# Recognition of a GrlR family protein by a minibinder

The target is a GrlR family regulatory protein from Achromobacter: MLNGLWHLVFQVPGDHGGGAVVIDGGKALGGDAACTYIGKITEQDGEVSGELAIRYVNRAFPPLIPQLPNYTVVVIGRLDGKSLKLVGTLPGVPGAPEISITGTKHTDL

The starting binder has 63 residues: MIEKYVFAFETLEDAEYFLDIVEKNVEVVEWSIETLPGEDEDGDPAEFVEVTVEINPDRRKKQ

In silico complex, binder last:
Amino acid sequence: MLNGLWHLVFQVPGDHGGGAVVIDGGKALGGDAACTYIGKITEQDGEVSGELAIRYVNRAFPPLIPQLPNYTVVVIGRLDGKSLKLVGTLPGVPGAPEISITGTKHTDL
Amino acid sequence: MIEKYVFAFETLEDAEYFLDIVEKNVEVVEWSIETLPGEDEDGDPAEFVEVTVEINPDRRKKQ
Repeated sequence: MLNGLWHLVFQVPGDHGGGAVVIDGGKALGGDAACTYIGKITEQDGEVSGELAIRYVNRAFPPLIPQLPNYTVVVIGRLDGKSLKLVGTLPGVPGAPEISITGTKHTDL
Repeated sequence: MIEKYVFAFETLEDAEYFLDIVEKNVEVVEWSIETLPGEDEDGDPAEFVEVTVEINPDRRKKQ
């Protein structure tokens, strides 16, 4: 059950960040205090895949990936109940780290 | 305990859609939507929309 409100934690080597995303009918929309996330995420048989466009819009807060304000994250992973475990990669960004993404579907955000 | 969250969006439409879904999933005690000055990826001026929500995690809105 992928539709709903998800709290996300993004991790890269040496840093992490958090945000929230709403997934509804394969559309994903969310953000954090610095960035907006827009994309598509779908699930089949517990396997999750998709992509998120990350736009850095509020420069009062630092981006998770220094000097990379806007990028697309291609995600793949698994849905298990109210838990998401995803790995994100940044196509077209040489040397970019993988992003570890864990999500909790919020029943009381 | 009341929890506060801050989110940034590109448009008011996105912010309102996001808030609508949040209200369907949790009890929102207080919220605000404000358009603020910011910058796009080229450093040019571009507005963004900030959503602040306060929620009561001890009480879920039932539907």

The site on the target combines a nonpolar stretch of strands (Leu5, Ala20, Val22, Leu29, Gly30 and Gly31), the Asp32–Ala34 loop, a more polar region around Thr36, Arg55 and Arg59, and the tail from His106 to Leu109. All structures and binding effects described here are computed, and none has been measured. Each candidate is built on the running best, initially the starting binder, and compared with it.

## E10D+P57I

Following E10D+P57I, the binder is predicted to bind more weakly. Binder Glu10 originally lies against target Thr36 and forms a salt bridge with Arg55, while binder Pro57 grazes the tail. Aspartate keeps the charge but may be too short for that bridge. The candidate cannot be placed reliably, so its contacts are unknown.

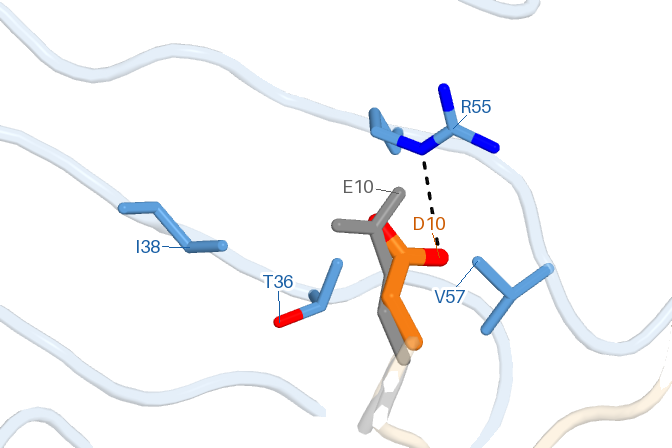
E10D near target Thr36, Ile38, Arg55 and Val57, with the old side chain gray, the new one orange and target residues blue. Throughout, dashed lines are the polar contacts of just the one model drawn; the discussion ignores those that don't recur across predictions.

## V6A+V26A

The V6A+V26A variant shows essentially unchanged predicted binding. Both binder valines only brush the target. Ala6 makes a backbone hydrogen bond with target Ala33, and Ala26 has no lasting contact. Elsewhere, binder Asn25 meets target Leu109, while binder Asp40 loses its backbone hydrogen bond to target Arg59. These small exchanges may cancel.

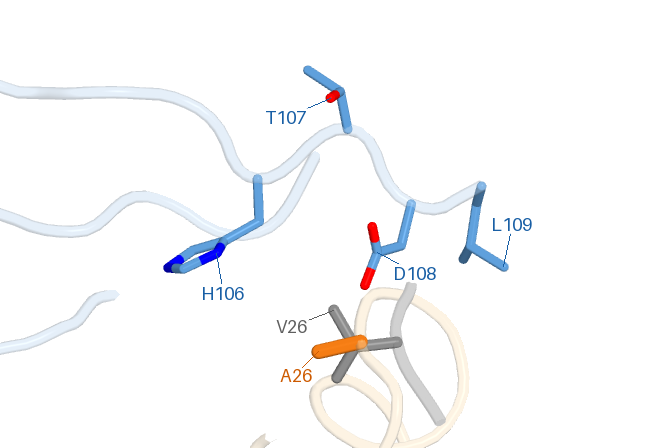
V26A beside target His106, Thr107, Asp108 and Leu109.

## P57I

In the presence of P57I alone, modelled binding appears unaffected. The proline skims target Asp108 and Leu109, and isoleucine finds no stable partner. This points to E10D as the likely liability in the earlier pair.

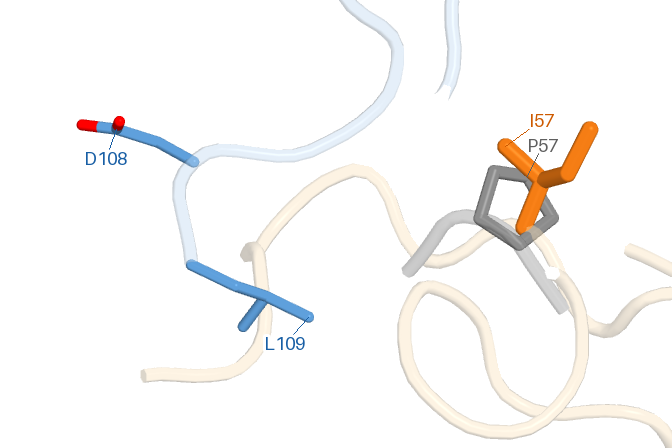
P57I beside target Asp108 and Leu109.

## F7Y+F18H

Here F7Y+F18H sharply lowers predicted binding. Binder Phe7 covers target Ala20 and Gly31, and binder Phe18 sits against Leu5, Val22, Leu29 and Gly30. Both replacements bring polar groups to a nonpolar surface, where shedding water is probably costly. No dependable pose emerges, and either mutation could be responsible.

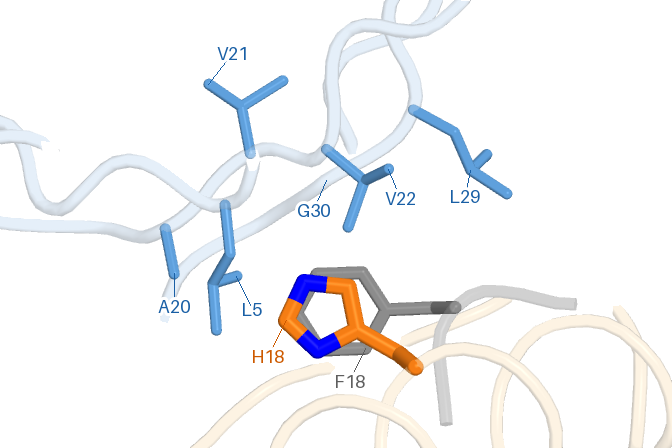
F18H with target Leu5, Ala20, Val22, Leu29 and Gly30.

## E10D+N25R

E10D+N25R, applied to this binder, is expected to yield a much looser complex. The glutamate that pairs with target Arg55 is again shortened, and a long cation replaces binder Asn25, which lightly touches target Gly4, Leu5 and Thr107. The binding arrangement is unresolved. Suspicion returns to Asp10, though Arg25 may add to the loss.

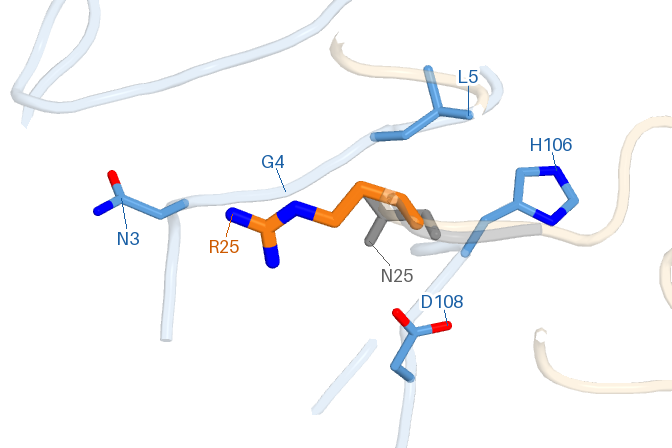
N25R near target Gly4, Leu5, His106 and Asp108.

## R60N

Following R60N, the binder is predicted to bind about as strongly as before. Binder Arg60 has only marginal contact with target Thr107 and Asp108, and asparagine has none that persists. The positive charge seems dispensable despite the nearby acid.

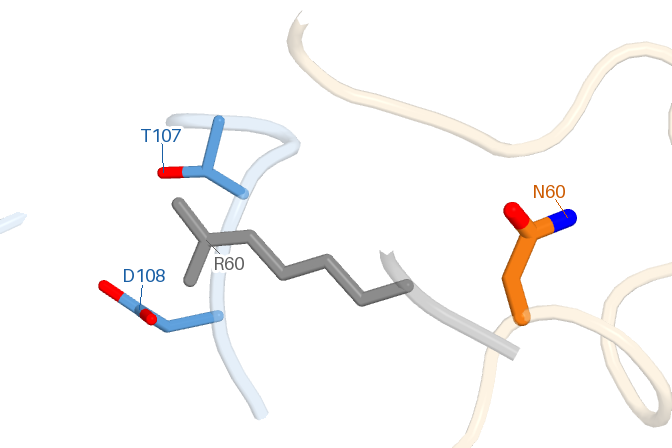
R60N near target Thr107 and Asp108.

## E3D+R59W

The E3D+R59W variant shows little change in computed binding. Neither original binder residue engages the target consistently, nor does Asp3. Trp59 reaches target His106, but the salt bridge from binder Glu39 to target Arg59 disappears, possibly offsetting the new contact.

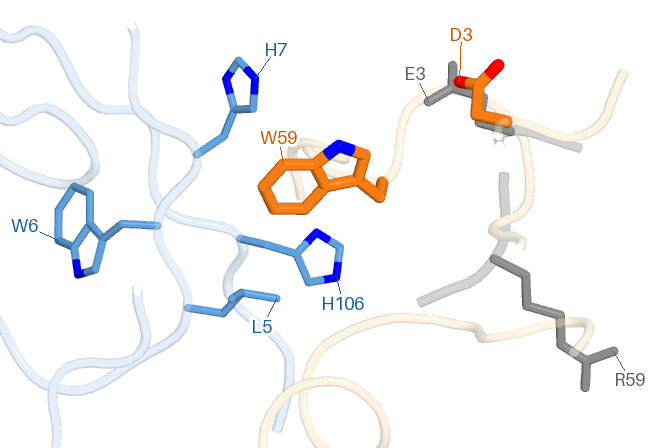
R59W and E3D with target Leu5, Trp6, His7 and His106, the old binder laid onto the new pose.

## R59K

In the presence of R59K, predicted binding appears unaffected. Neither side chain at binder position 59 holds on to the target. Binder Glu39 again loses its salt bridge, this time with no new contact to compensate, suggesting that the bridge contributes little.

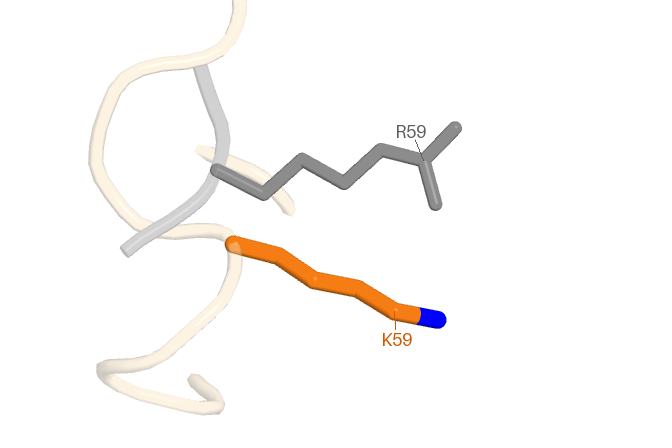
R59K, with no target residue close enough to be drawn.

## Y5E+F9I

Here Y5E+F9I raises predicted binding and becomes the running best. Binder Tyr5 rests on target Leu109, whereas Glu5 has no regular partner. Binder Phe9 touches target Leu29 and Gly30, and Ile9 keeps only Gly30. Binder Glu10 gains a hydrogen bond to target Thr36, while the Glu39 salt bridge and a hydrogen bond from binder Glu41 to target Asn70 are lost. Smaller side chains may let the strand settle better, but the contacts do not clearly explain the gain or divide the credit.

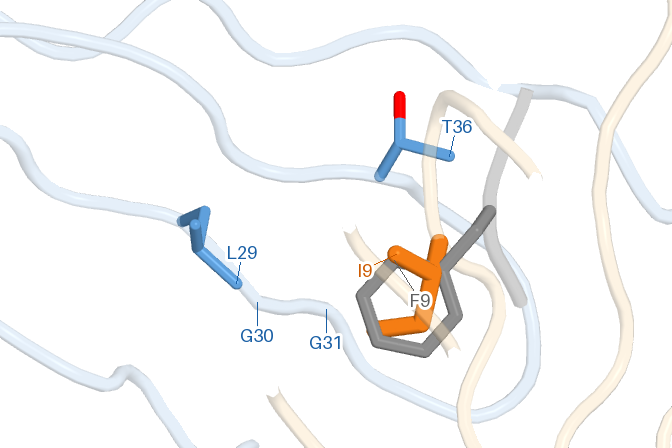
F9I with target Leu29, Gly30, Gly31 and Thr36.

## V6Y+I21Y

V6Y+I21Y, applied to the running best, is predicted to yield a far looser binder. Binder Val6 now lies against target Ala33 and shares a backbone hydrogen bond with it, while binder Ile21 meets target Val22. Tyrosine could crowd either contact, although the model gives no trustworthy pose to show which.

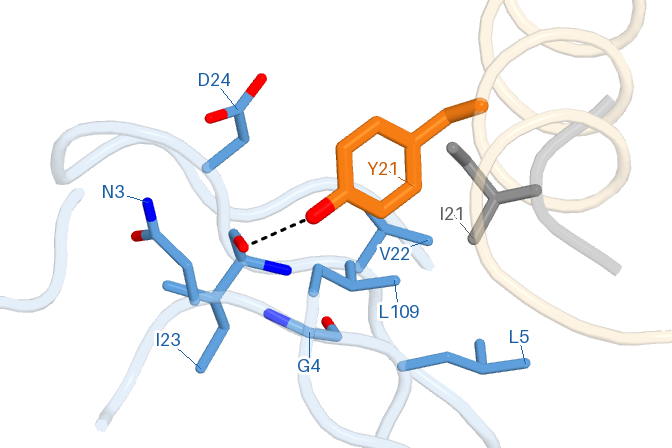
I21Y near target Leu5, Val22, Asp24 and Leu109.

## D14N+F48Y

Following D14N+F48Y, predicted binding is about as strong as before. Binder Asn14 keeps the aspartate's contact with target Leu29, so charge seems unimportant there. Binder Tyr48 retains target Val57 but loses Asn58. Binder Glu47 gains a backbone hydrogen bond to target Arg55, and binder Glu41 leaves target Pro69.

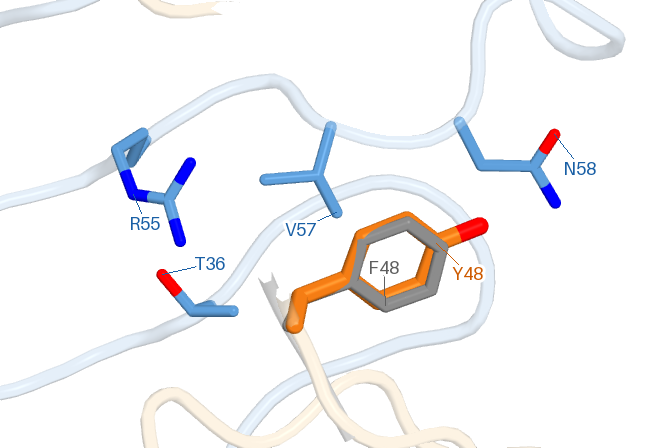
F48Y with target Thr36, Arg55, Val57 and Asn58.

## A8R+A46W

The A8R+A46W variant shows greatly reduced predicted binding. Binder Ala8 makes a backbone hydrogen bond with target Asp32, and binder Ala46 just reaches target Arg55 and Val57. Large side chains at either position might hold the chains apart, but without a credible pose this remains conjecture.

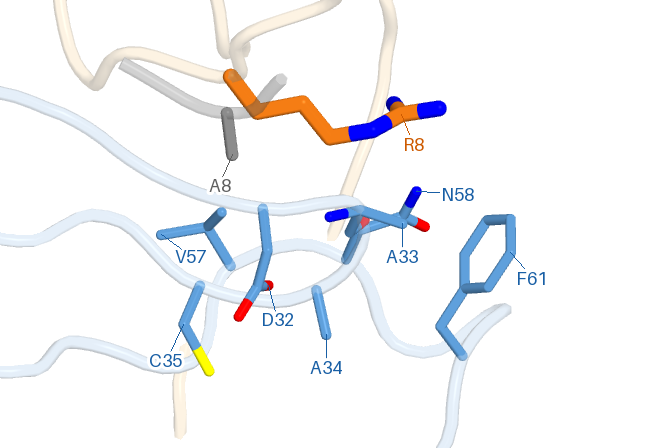
A8R near target Asp32, Ala33, Ala34 and Val57.

## A8G+E10A

In the presence of A8G+E10A, modelled binding appears severely diminished, and no pose is convincing. Glycine may loosen the binder strand that pairs with target Asp32. Alanine cannot reproduce the side-chain bonds of binder Glu10 to target Thr36 and Arg55. Both are plausible costs, and they are not separated.

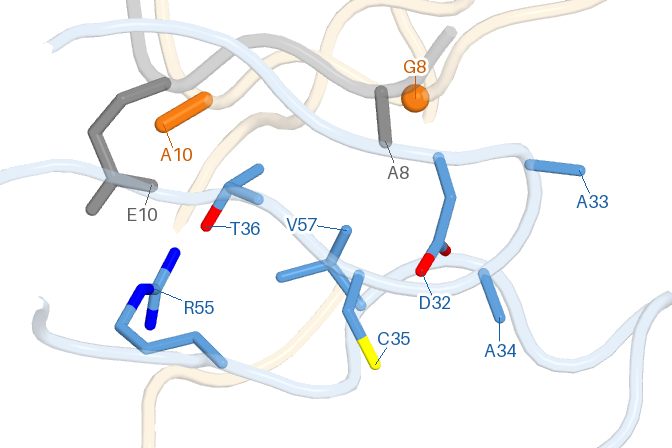
A8G and E10A with target Asp32, Ala33, Thr36 and Arg55, the variant laid onto the earlier design's pose.

## F7V

Here F7V raises predicted binding and is carried forward. Binder Phe7 leans on target Ala20, whereas valine lies against Gly30 and Gly31, and the pose shifts. Binder Glu5 now hydrogen-bonds to target His7, and binder Glu3 reaches target His106. In exchange, binder Ile9 leaves Gly30, Phe18 leaves Ala20, and Glu10 loses its hydrogen bond to Thr36. Glycines leave the target's backbone exposed, and a compact, strand-favoring valine probably fits that flat surface better than an aromatic ring.

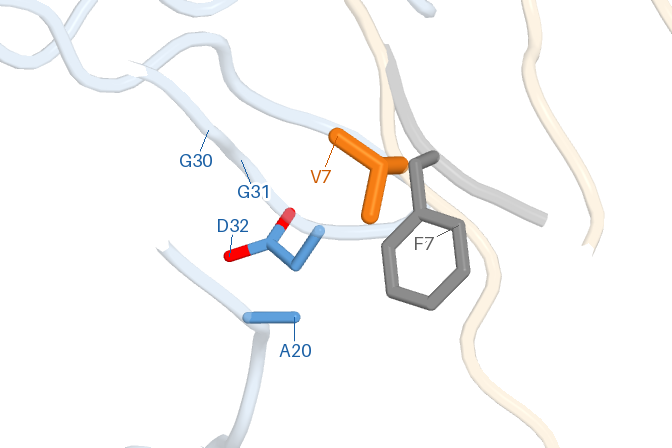
F7V with target Ala20, Gly30, Gly31 and Asp32.

## E3N+P57L

E3N+P57L, applied to this binder, yields predicted binding roughly equivalent to the running best. Binder Asn3 preserves the glutamate's contact with target His106, and Leu57 rests against the same histidine, which proline only grazes. The added contact brings no evident benefit.

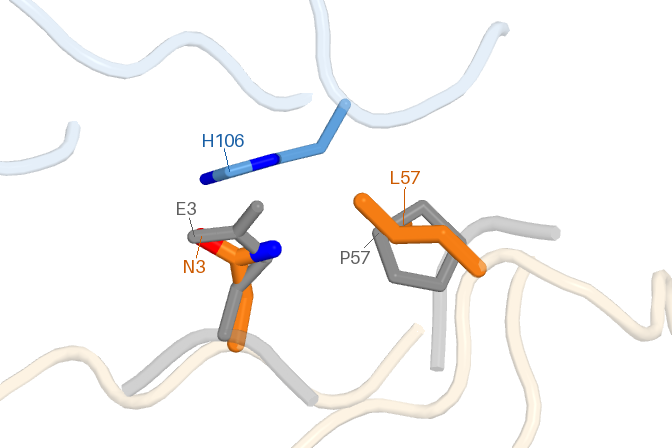
E3N and P57L beside target His106.

## E39V+P57I

Following E39V+P57I, the binder is predicted to bind more strongly and becomes the running best. In the preceding design, binder Glu39 again forms its salt bridge with target Arg59. Valine gives this up, keeps the backbone hydrogen bond with target Val57, and lies against both Val57 and Arg59. Binder Ile57 settles against target His106. The earlier neutral results at position 57 suggest that Val39 matters more, but it is never tested alone.

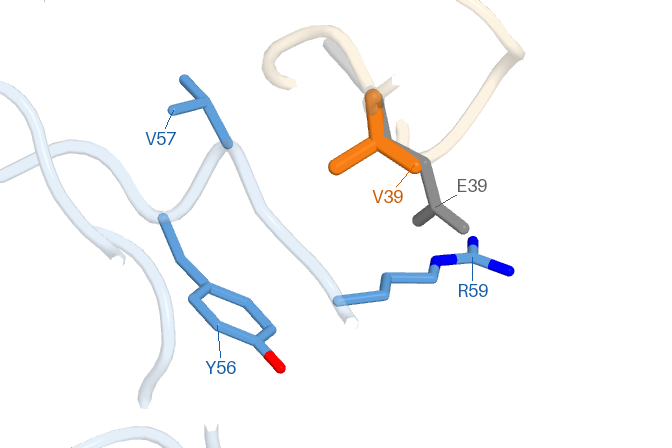
E39V with target Tyr56, Val57 and Arg59.

## What the target wants from a binder

The best design carries Y5E+F7V+F9I+E39V+P57I: MIEKEVVAIETLEDAEYFLDIVEKNVEVVEWSIETLPGVDEDGDPAEFVEVTVEINIDRRKKQ

Its predicted binding is far better than the starting binder's, and its interface is modelled with confidence.

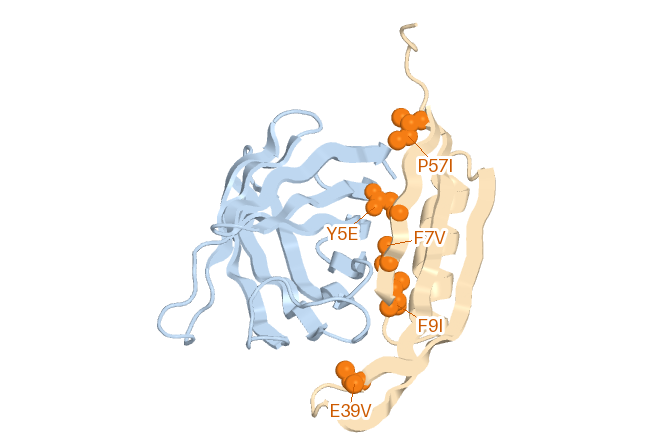
The final complex, with the target pale blue, the binder pale orange and side chains that differ from the start as orange spheres.

The predictions favor a compact first strand in the binder, with valine at position 7 over target Gly30 and Gly31, and Ala8 backbone-bonded to target Asp32. At its ends, binder Glu5 hydrogen-bonds to target His7 and His106, and binder Glu10 reaches target Arg55. Every candidate that replaces Glu10 is predicted to bind less well, though each carries another mutation.

On the helix, the favored designs keep nonpolar Phe18, Ile21 and Val22 against the target's Leu5 and Val22 patch, with binder Tyr17 hydrogen-bonded to target Asp24. Binder Val39 and Phe48 cover target Val57, and the salt bridge from position 39 seems expendable. Binder positions 3, 14, 26, 57, 59 and 60 tolerate the replacements tried.

On the evidence of paired mutations, the predictions argue against added bulk at binder positions 6, 8, 21 and 46, polar rings at 7 and 18, glycine at 8, and a shorter side chain at 10.